Nanobody variants against dTDP-4-dehydrorhamnose 3,5-epimerase

A loop tryptophan, followed in the chain by a glutamate and a short hydrophobic strand, marked this site on dTDP-4-dehydrorhamnose 3,5-epimerase from Actinomycetes. The binder was a 122-residue nanobody. All structures and binding outcomes here were computed, not measured.

Target sequence: MDSLTIEGAYVFTPRVHGDERGSFHEWFHQDVQQKTGHTFGLAQANCSVSSRGVLRGVHFADVPPGQAKYVTCVRGAIMDVIVDLRVGSPTFGRHEAVRLDPDNRRCLFIAEGLGHAFLALTDDTMVIYLCSEPYTPQREHGVHPLDPELGIAWPSDMEFVISAKDAASPSLAEARESGLLPGYRECLDFYARP

Starting nanobody: EVQLVESGGGLVQPGGSLRLSCAASGFRIMFSFMSWVRQAPGKGLEWIGRINYKGKTKYNPSLESLVTISRDNSKNTLYLQMNSLRAEDTATYYCARGLVRIEGGPSGFDYWGQGTTVTVSS

This is the structural model for those sequences.
Amino acid sequence: MDSLTIEGAYVFTPRVHGDERGSFHEWFHQDVQQKTGHTFGLAQANCSVSSRGVLRGVHFADVPPGQAKYVTCVRGAIMDVIVDLRVGSPTFGRHEAVRLDPDNRRCLFIAEGLGHAFLALTDDTMVIYLCSEPYTPQREHGVHPLDPELGIAWPSDMEFVISAKDAASPSLAEARESGLLPGYRECLDFYARP
Amino acid sequence: EVQLVESGGGLVQPGGSLRLSCAASGFRIMFSFMSWVRQAPGKGLEWIGRINYKGKTKYNPSLESLVTISRDNSKNTLYLQMNSLRAEDTATYYCARGLVRIEGGPSGFDYWGQGTTVTVSS
Repeated sequence: MDSLTIEGAYVFTPRVHGDERGSFHEWFHQDVQQKTGHTFGLAQANCSVSSRGVLRGVHFADVPPGQAKYVTCVRGAIMDVIVDLRVGSPTFGRHEAVRLDPDNRRCLFIAEGLGHAFLALTDDTMVIYLCSEPYTPQREHGVHPLDPELGIAWPSDMEFVISAKDAASPSLAEARESGLLPGYRECLDFYARP
Repeated sequence: EVQLVESGGGLVQPGGSLRLSCAASGFRIMFSFMSWVRQAPGKGLEWIGRINYKGKTKYNPSLESLVTISRDNSKNTLYLQMNSLRAEDTATYYCARGLVRIEGGPSGFDYWGQGTTVTVSS
């Protein structure tokens, strides 16, 4: 397990067992909770298939209860981006990018209160992710993934395709000013609960 | 409603300079890729360059030394600075939005201004 510079985001590189029949790896194991120090109860599992250039995010949810995610890419490739949207965090407004693909088999743990986005780098890109809370649109929000204040360096050799909802998202500054973003203290209090 | 309105065209002497403006409404240029394109009389469209959401520019290599694209996000306005103008720079100049498509919308340059005419003549 590798920590990212943003607290609450972790990369897991599974051990891969291969032979003449193919390969096997455990992409999720219950010990993720011990290794991250975060409780993770599985409430929902999602699968998305995206064309090259599809850009999803930056999504986050109200804390409590937030929505922690455990993400892997099983076909194609993505540039996965975590944004620290927790007001008061020492890394607030910072982002980190991680490539996920079936060759590196990386999995990404994303704690409650962090923002999540990804760009599909290929056609037929398939992402599977586990969620700590079910889909709850009233508590789910976004920040525009192309906000220059975020400064995310998306590859620009393709046309981006963004949902109407994501395209209508506020800037980071607007989301902060309107009180939309989760509080860092509230996130820490939530993580500390048994 | 998305609208793009170019202004600042006119008559200029060879060797002169001119700054064009493109006022955008109905969307935010800060989240967009914006381009300048020109069309000389009787000729096809020539791409001049673009500025992306991070403010990074890319230019047509044949024009790179003559032009500078900039923007003011607070005014939602795109600019084209042109220097050392020549008679061959006489054209109608357009701004256009592209490279980001909202799901279900058209691809490529989806919105264009009506253009502003620049005439380089003594």

In the starting model, the binder's CDR3 paired backbone to backbone with target F160 and I162, CDR2 met the loop around target W154, and CDR1 lay near target L146 and P148. Each trial was built on and compared with the reference, meaning the best design up to that point. Edits were carried forward only where stated.

Trial 1, F31H in CDR1, was predicted to be strongly deleterious. The phenylalanine had rested against target H144, L146, D147, P148 and S171, whereas the variant could not be placed reliably. A smaller, more polar ring probably suited this patch less well.

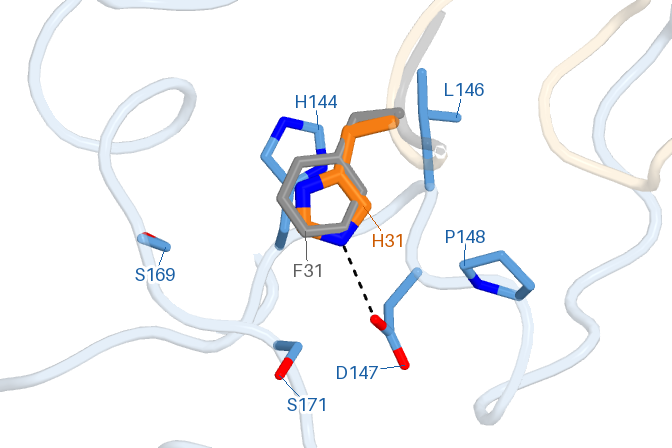
F31H is shown near target H144, L146, D147, P148 and S171, with the old side chain gray, the new one orange and target residues blue. In every panel, a dashed line is a polar contact in that particular model; the text goes by what most predictions agree on, which may be fewer bonds.

In trial 2, G108K in CDR3 came out behind in the prediction. The backbone hydrogen bond to target E159 survived, but binder F33 lost its packing against target S156. Adding a long side chain may have shifted how the nanobody sat.

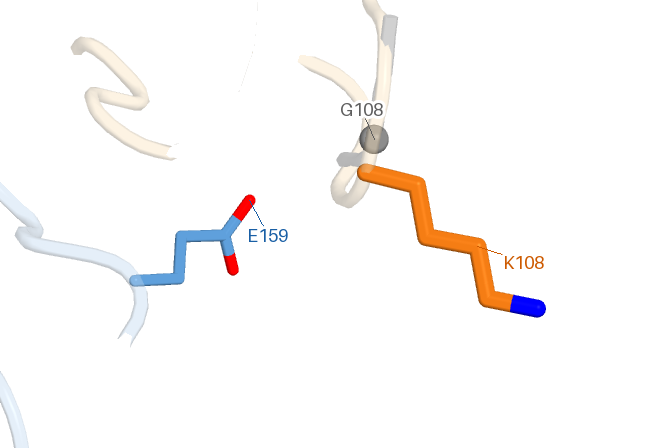
G108K is shown beside target E159.

Trial 3 made Y53W in CDR2, which was predicted to impair binding severely. Tyrosine had packed against target L146 and W154 while hydrogen bonding to the backbone of I152 and W154. Tryptophan kept the packing and reached target F160, but lost those bonds, suggesting that the hydroxyl mattered more than a larger ring. Binder K54 also lost its bond to target G151, and binder I102 its contact with target A167, although binder L99 gained packing against target E159.

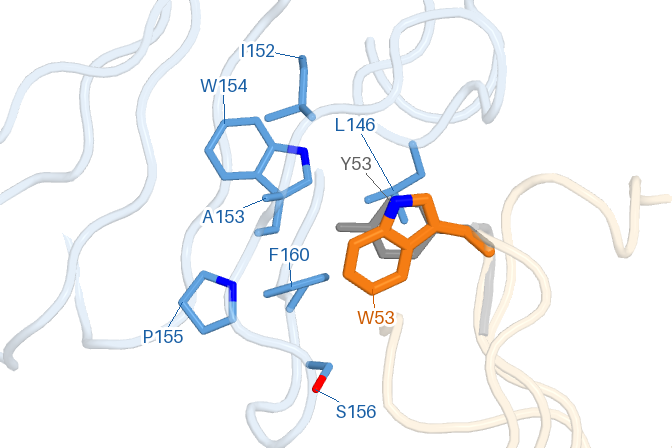
Y53W is shown among target L146, I152, W154 and F160.

The CDR3 edit I102W, trial 4, was predicted to be highly damaging. Isoleucine had lain against the target's helical A164 and A167, and the variant had no dependable binding pose. An indole may have been too bulky for that spot.

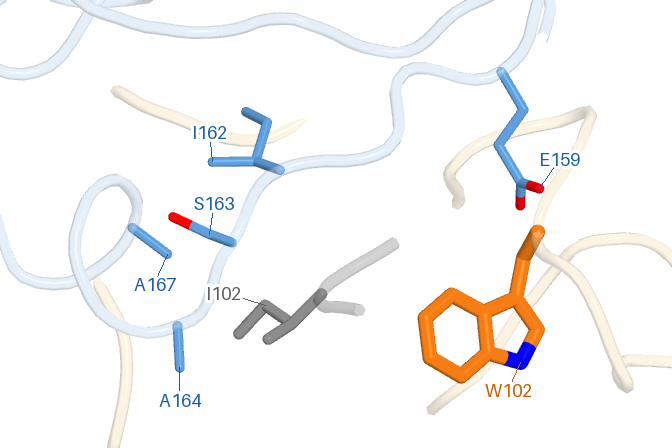
I102W is overlaid on the reference pose near target I162, A164 and A167.

Trial 5 combined F31R in CDR1 with I102V in CDR3 and came out far behind in the prediction. The modelled complex was too uncertain for contacts to be read. Putting a charge where phenylalanine had packed was a plausible cause, but the edits were not separated.

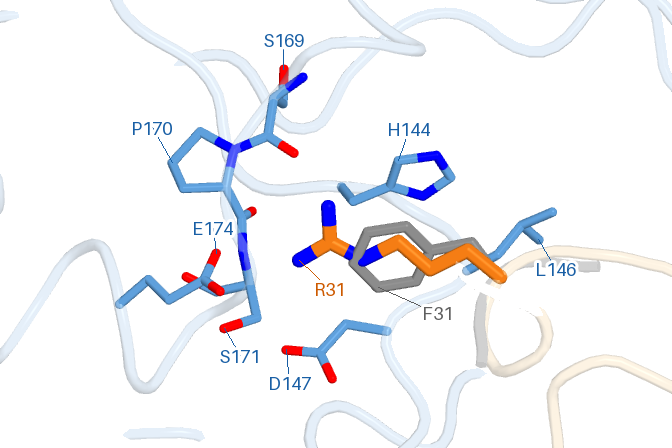
F31R is overlaid on the reference pose near target H144, L146, S171 and E174.

Trial 6 paired K54N in CDR2 with I102V and was predicted to be highly beneficial. Lysine had packed against target G151 and bonded to its backbone, while asparagine made no persistent contact in this model. The shorter valine still met target A164 but no longer A167. These losses did not explain the gain, and neither edit could be credited alone. Both entered the reference.

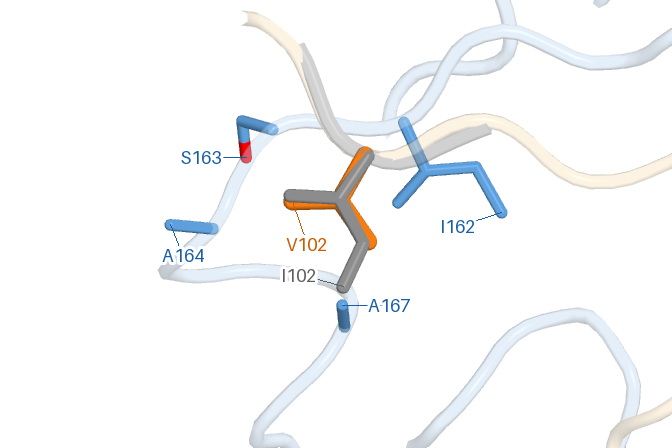
I102V is shown with target I162, S163, A164 and A167.

In trial 7, Y53L in CDR2 was predicted to be very damaging, and no trustworthy pose emerged. Leucine offered neither a ring for target L146 and W154 nor a hydroxyl for the nearby backbone. As with tryptophan, hydrophobicity alone seemed insufficient.

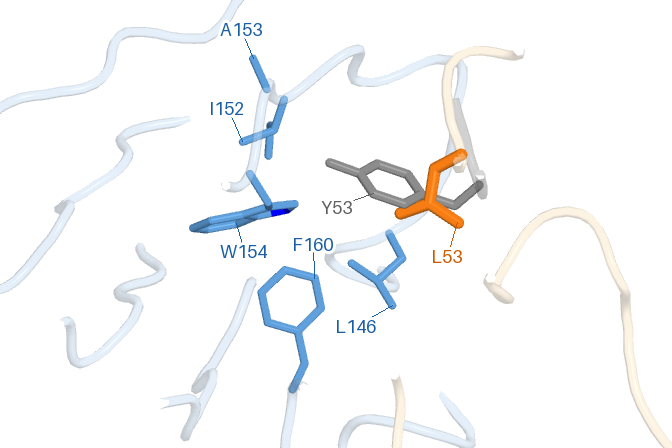
Y53L is shown near target L146, I152 and W154.

R101Y and S107G, both in CDR3, put trial 8 far behind in the prediction. Tyrosine preserved the backbone pairing with target F160 and I162 and still lay against E159, but lacked arginine's salt bridge to E159 and its packing against V161. Glycine gave up serine's hydrogen bond to the same glutamate. Binder L99 gained packing there, which presumably could not replace polar partners for a carboxylate.

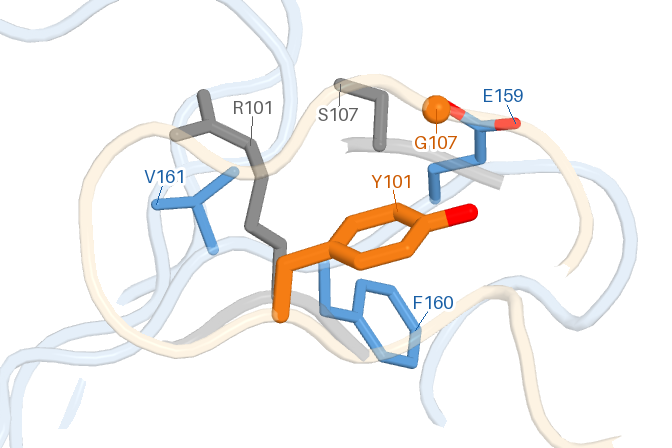
R101Y and S107G are shown with target E159, F160 and V161.

Trial 9, S107Y alone, was predicted to impair binding greatly. The tyrosine only grazed target E159, where serine had formed a hydrogen bond, and binder R101 lost its salt bridge too. The large ring apparently disturbed the whole polar arrangement around the glutamate.

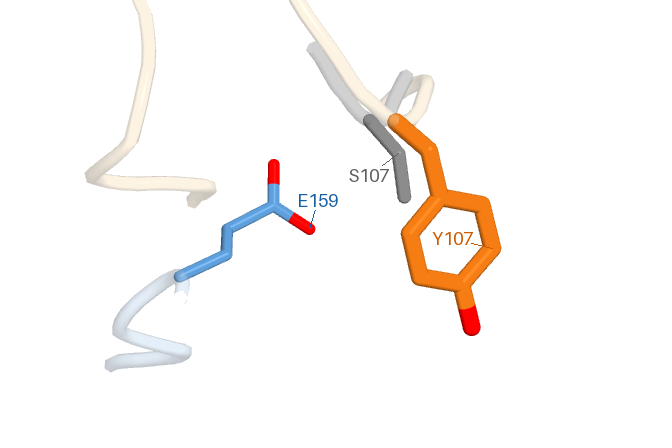
S107Y is shown next to target E159.

Trial 10 joined R50L in CDR2 to G108L in CDR3, a pair predicted to be strongly deleterious. Position 50 lost a marginal contact with target S156, position 108 kept its backbone bond to target E159, and binder N54 gained contacts with target G151 and I152. The contacts left this result unexplained.

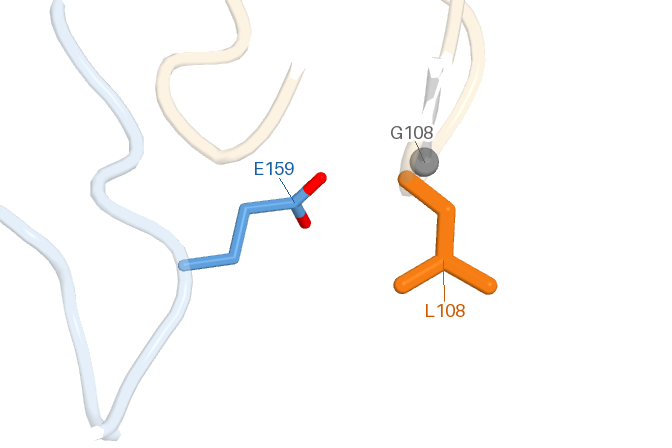
G108L is shown alongside target E159.

With F31T in CDR1, trial 11 came out far behind in the prediction. In the reference, phenylalanine covered target H144, D147, P148 and S171, whereas threonine reached only H144 and L146. Its short side chain probably could not span the patch.

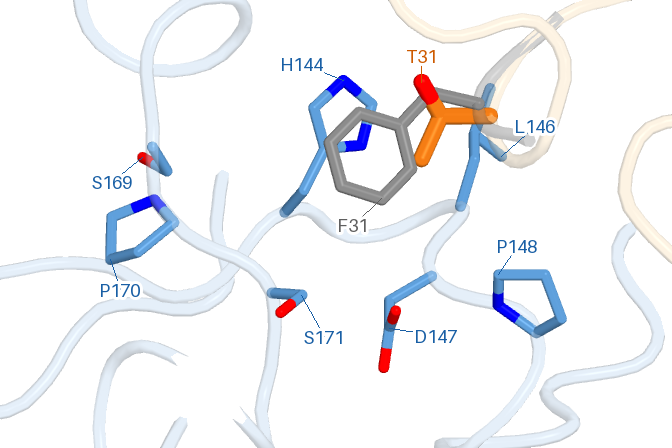
F31T is shown among target H144, L146, D147, P148 and S171.

Trial 12, F31R in CDR1 with N52E in CDR2, was predicted to be severely damaging. Arginine formed a salt bridge with target E174 but retained packing only against H144. Glutamate hydrogen bonded to target S156, which asparagine had merely brushed. The new polar contacts may not have made up for the missing ring, although the share of each edit was unknown.

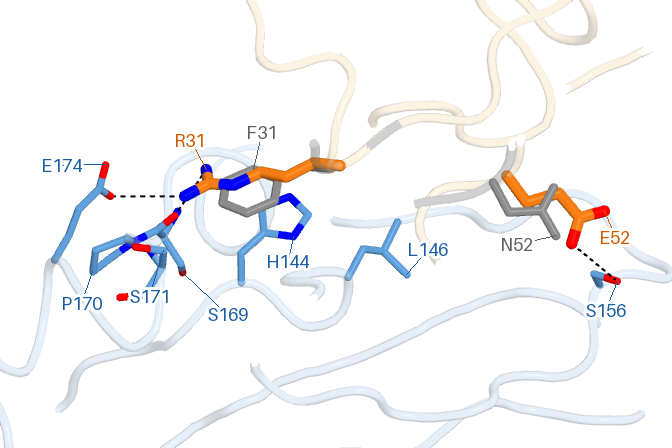
F31R and N52E are shown with target H144, L146, S156 and E174.

In trial 13, N52D in CDR2 was predicted to improve binding, and it was carried forward. Aspartate had no lasting target contact, not even asparagine's faint one with S156. Nearby, however, binder N54 now packed against target G151 and bonded to the backbone of I152, so the effect may have come through the shape of the loop.

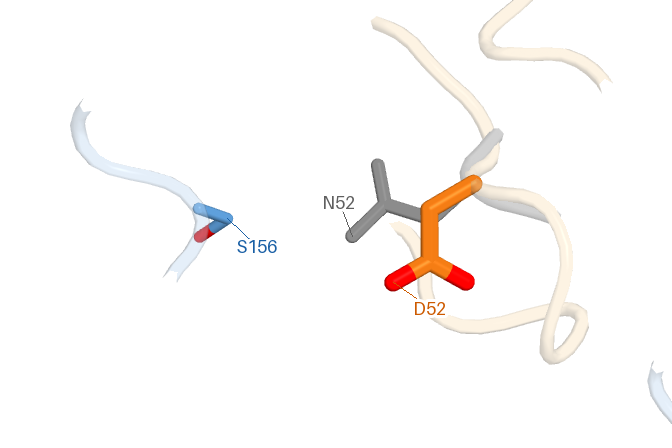
N52D is shown near target S156.

I29F in CDR1, trial 14, was predicted to be advantageous and joined the reference. Neither side chain engaged the target consistently. Elsewhere, binder F33 regained target S156 and binder V102 reached target A167, while binder F31 lost target P148. The larger residue may have adjusted packing within the nanobody.

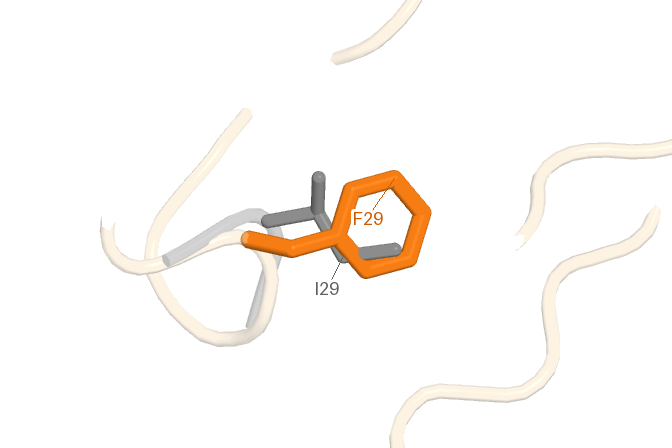
I29F is shown with no target residue close enough to draw.

Trial 15 combined Y53W in CDR2 with L99V in CDR3 and was predicted to be highly deleterious. Tryptophan again traded the bonds to the target backbone for contact with F160. Valine, branched close to the main chain, lost leucine's backbone pairing with target F160. Binder V100 gained packing against that residue, but binder S107 lost its bond to target E159. Y53W had fared very poorly alone, so the cost of L99V remained uncertain.

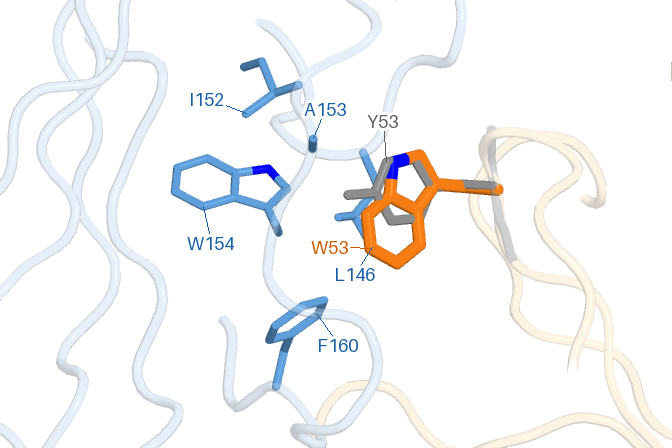
Y53W is shown against target L146, I152, W154 and F160.

In trial 16, the CDR3 edits P106S and F109M were together predicted to be neutral. Neither position held a stable target contact before or after, which may explain the tolerance. The reference was left unchanged.

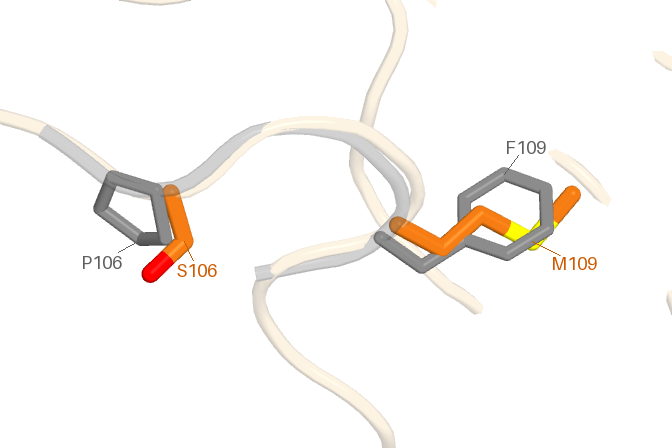
P106S and F109M are shown with no target residue within drawing range.

The best design overall was that of trial 14, carrying I29F, N52D, K54N and I102V. It came out far ahead of the start in the prediction, with a confidently modelled interface.

Final nanobody: EVQLVESGGGLVQPGGSLRLSCAASGFRFMFSFMSWVRQAPGKGLEWIGRIDYNGKTKYNPSLESLVTISRDNSKNTLYLQMNSLRAEDTATYYCARGLVRVEGGPSGFDYWGQGTTVTVSS

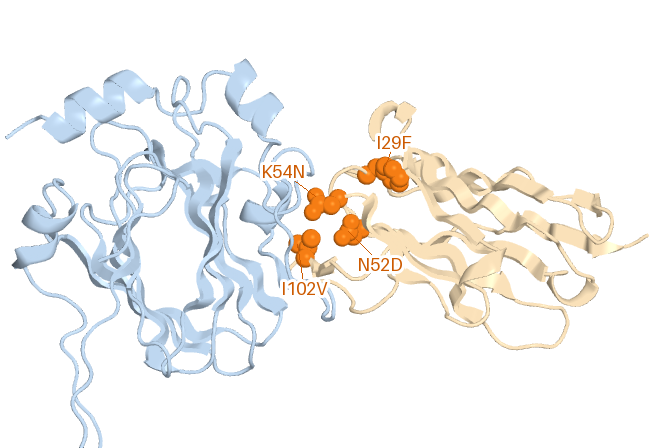
The final complex is shown with the target pale blue, the binder pale orange and side chains that differ from the start as orange spheres.

The predictions favored a binder whose CDR3 paired with target F160 and I162 through the backbone of L99, R101 and E103, and met target E159 with arginine at 101, a small hydroxyl side chain at 107 and glycine at 108. They also favored phenylalanine at binder position 31, to cover the patch around target H144, and tyrosine at 53, to combine packing against target L146 and W154 with bonds to the target backbone. Around these, the preferred binder residues were phenylalanine at 29, aspartate at 52 and, as a pair, asparagine at 54 with a compact valine at 102. The changes to avoid, on these predictions, were polar or charged residues at 31, replacements lacking the hydroxyl at 53, and bulky side chains at 102, 107 or 108.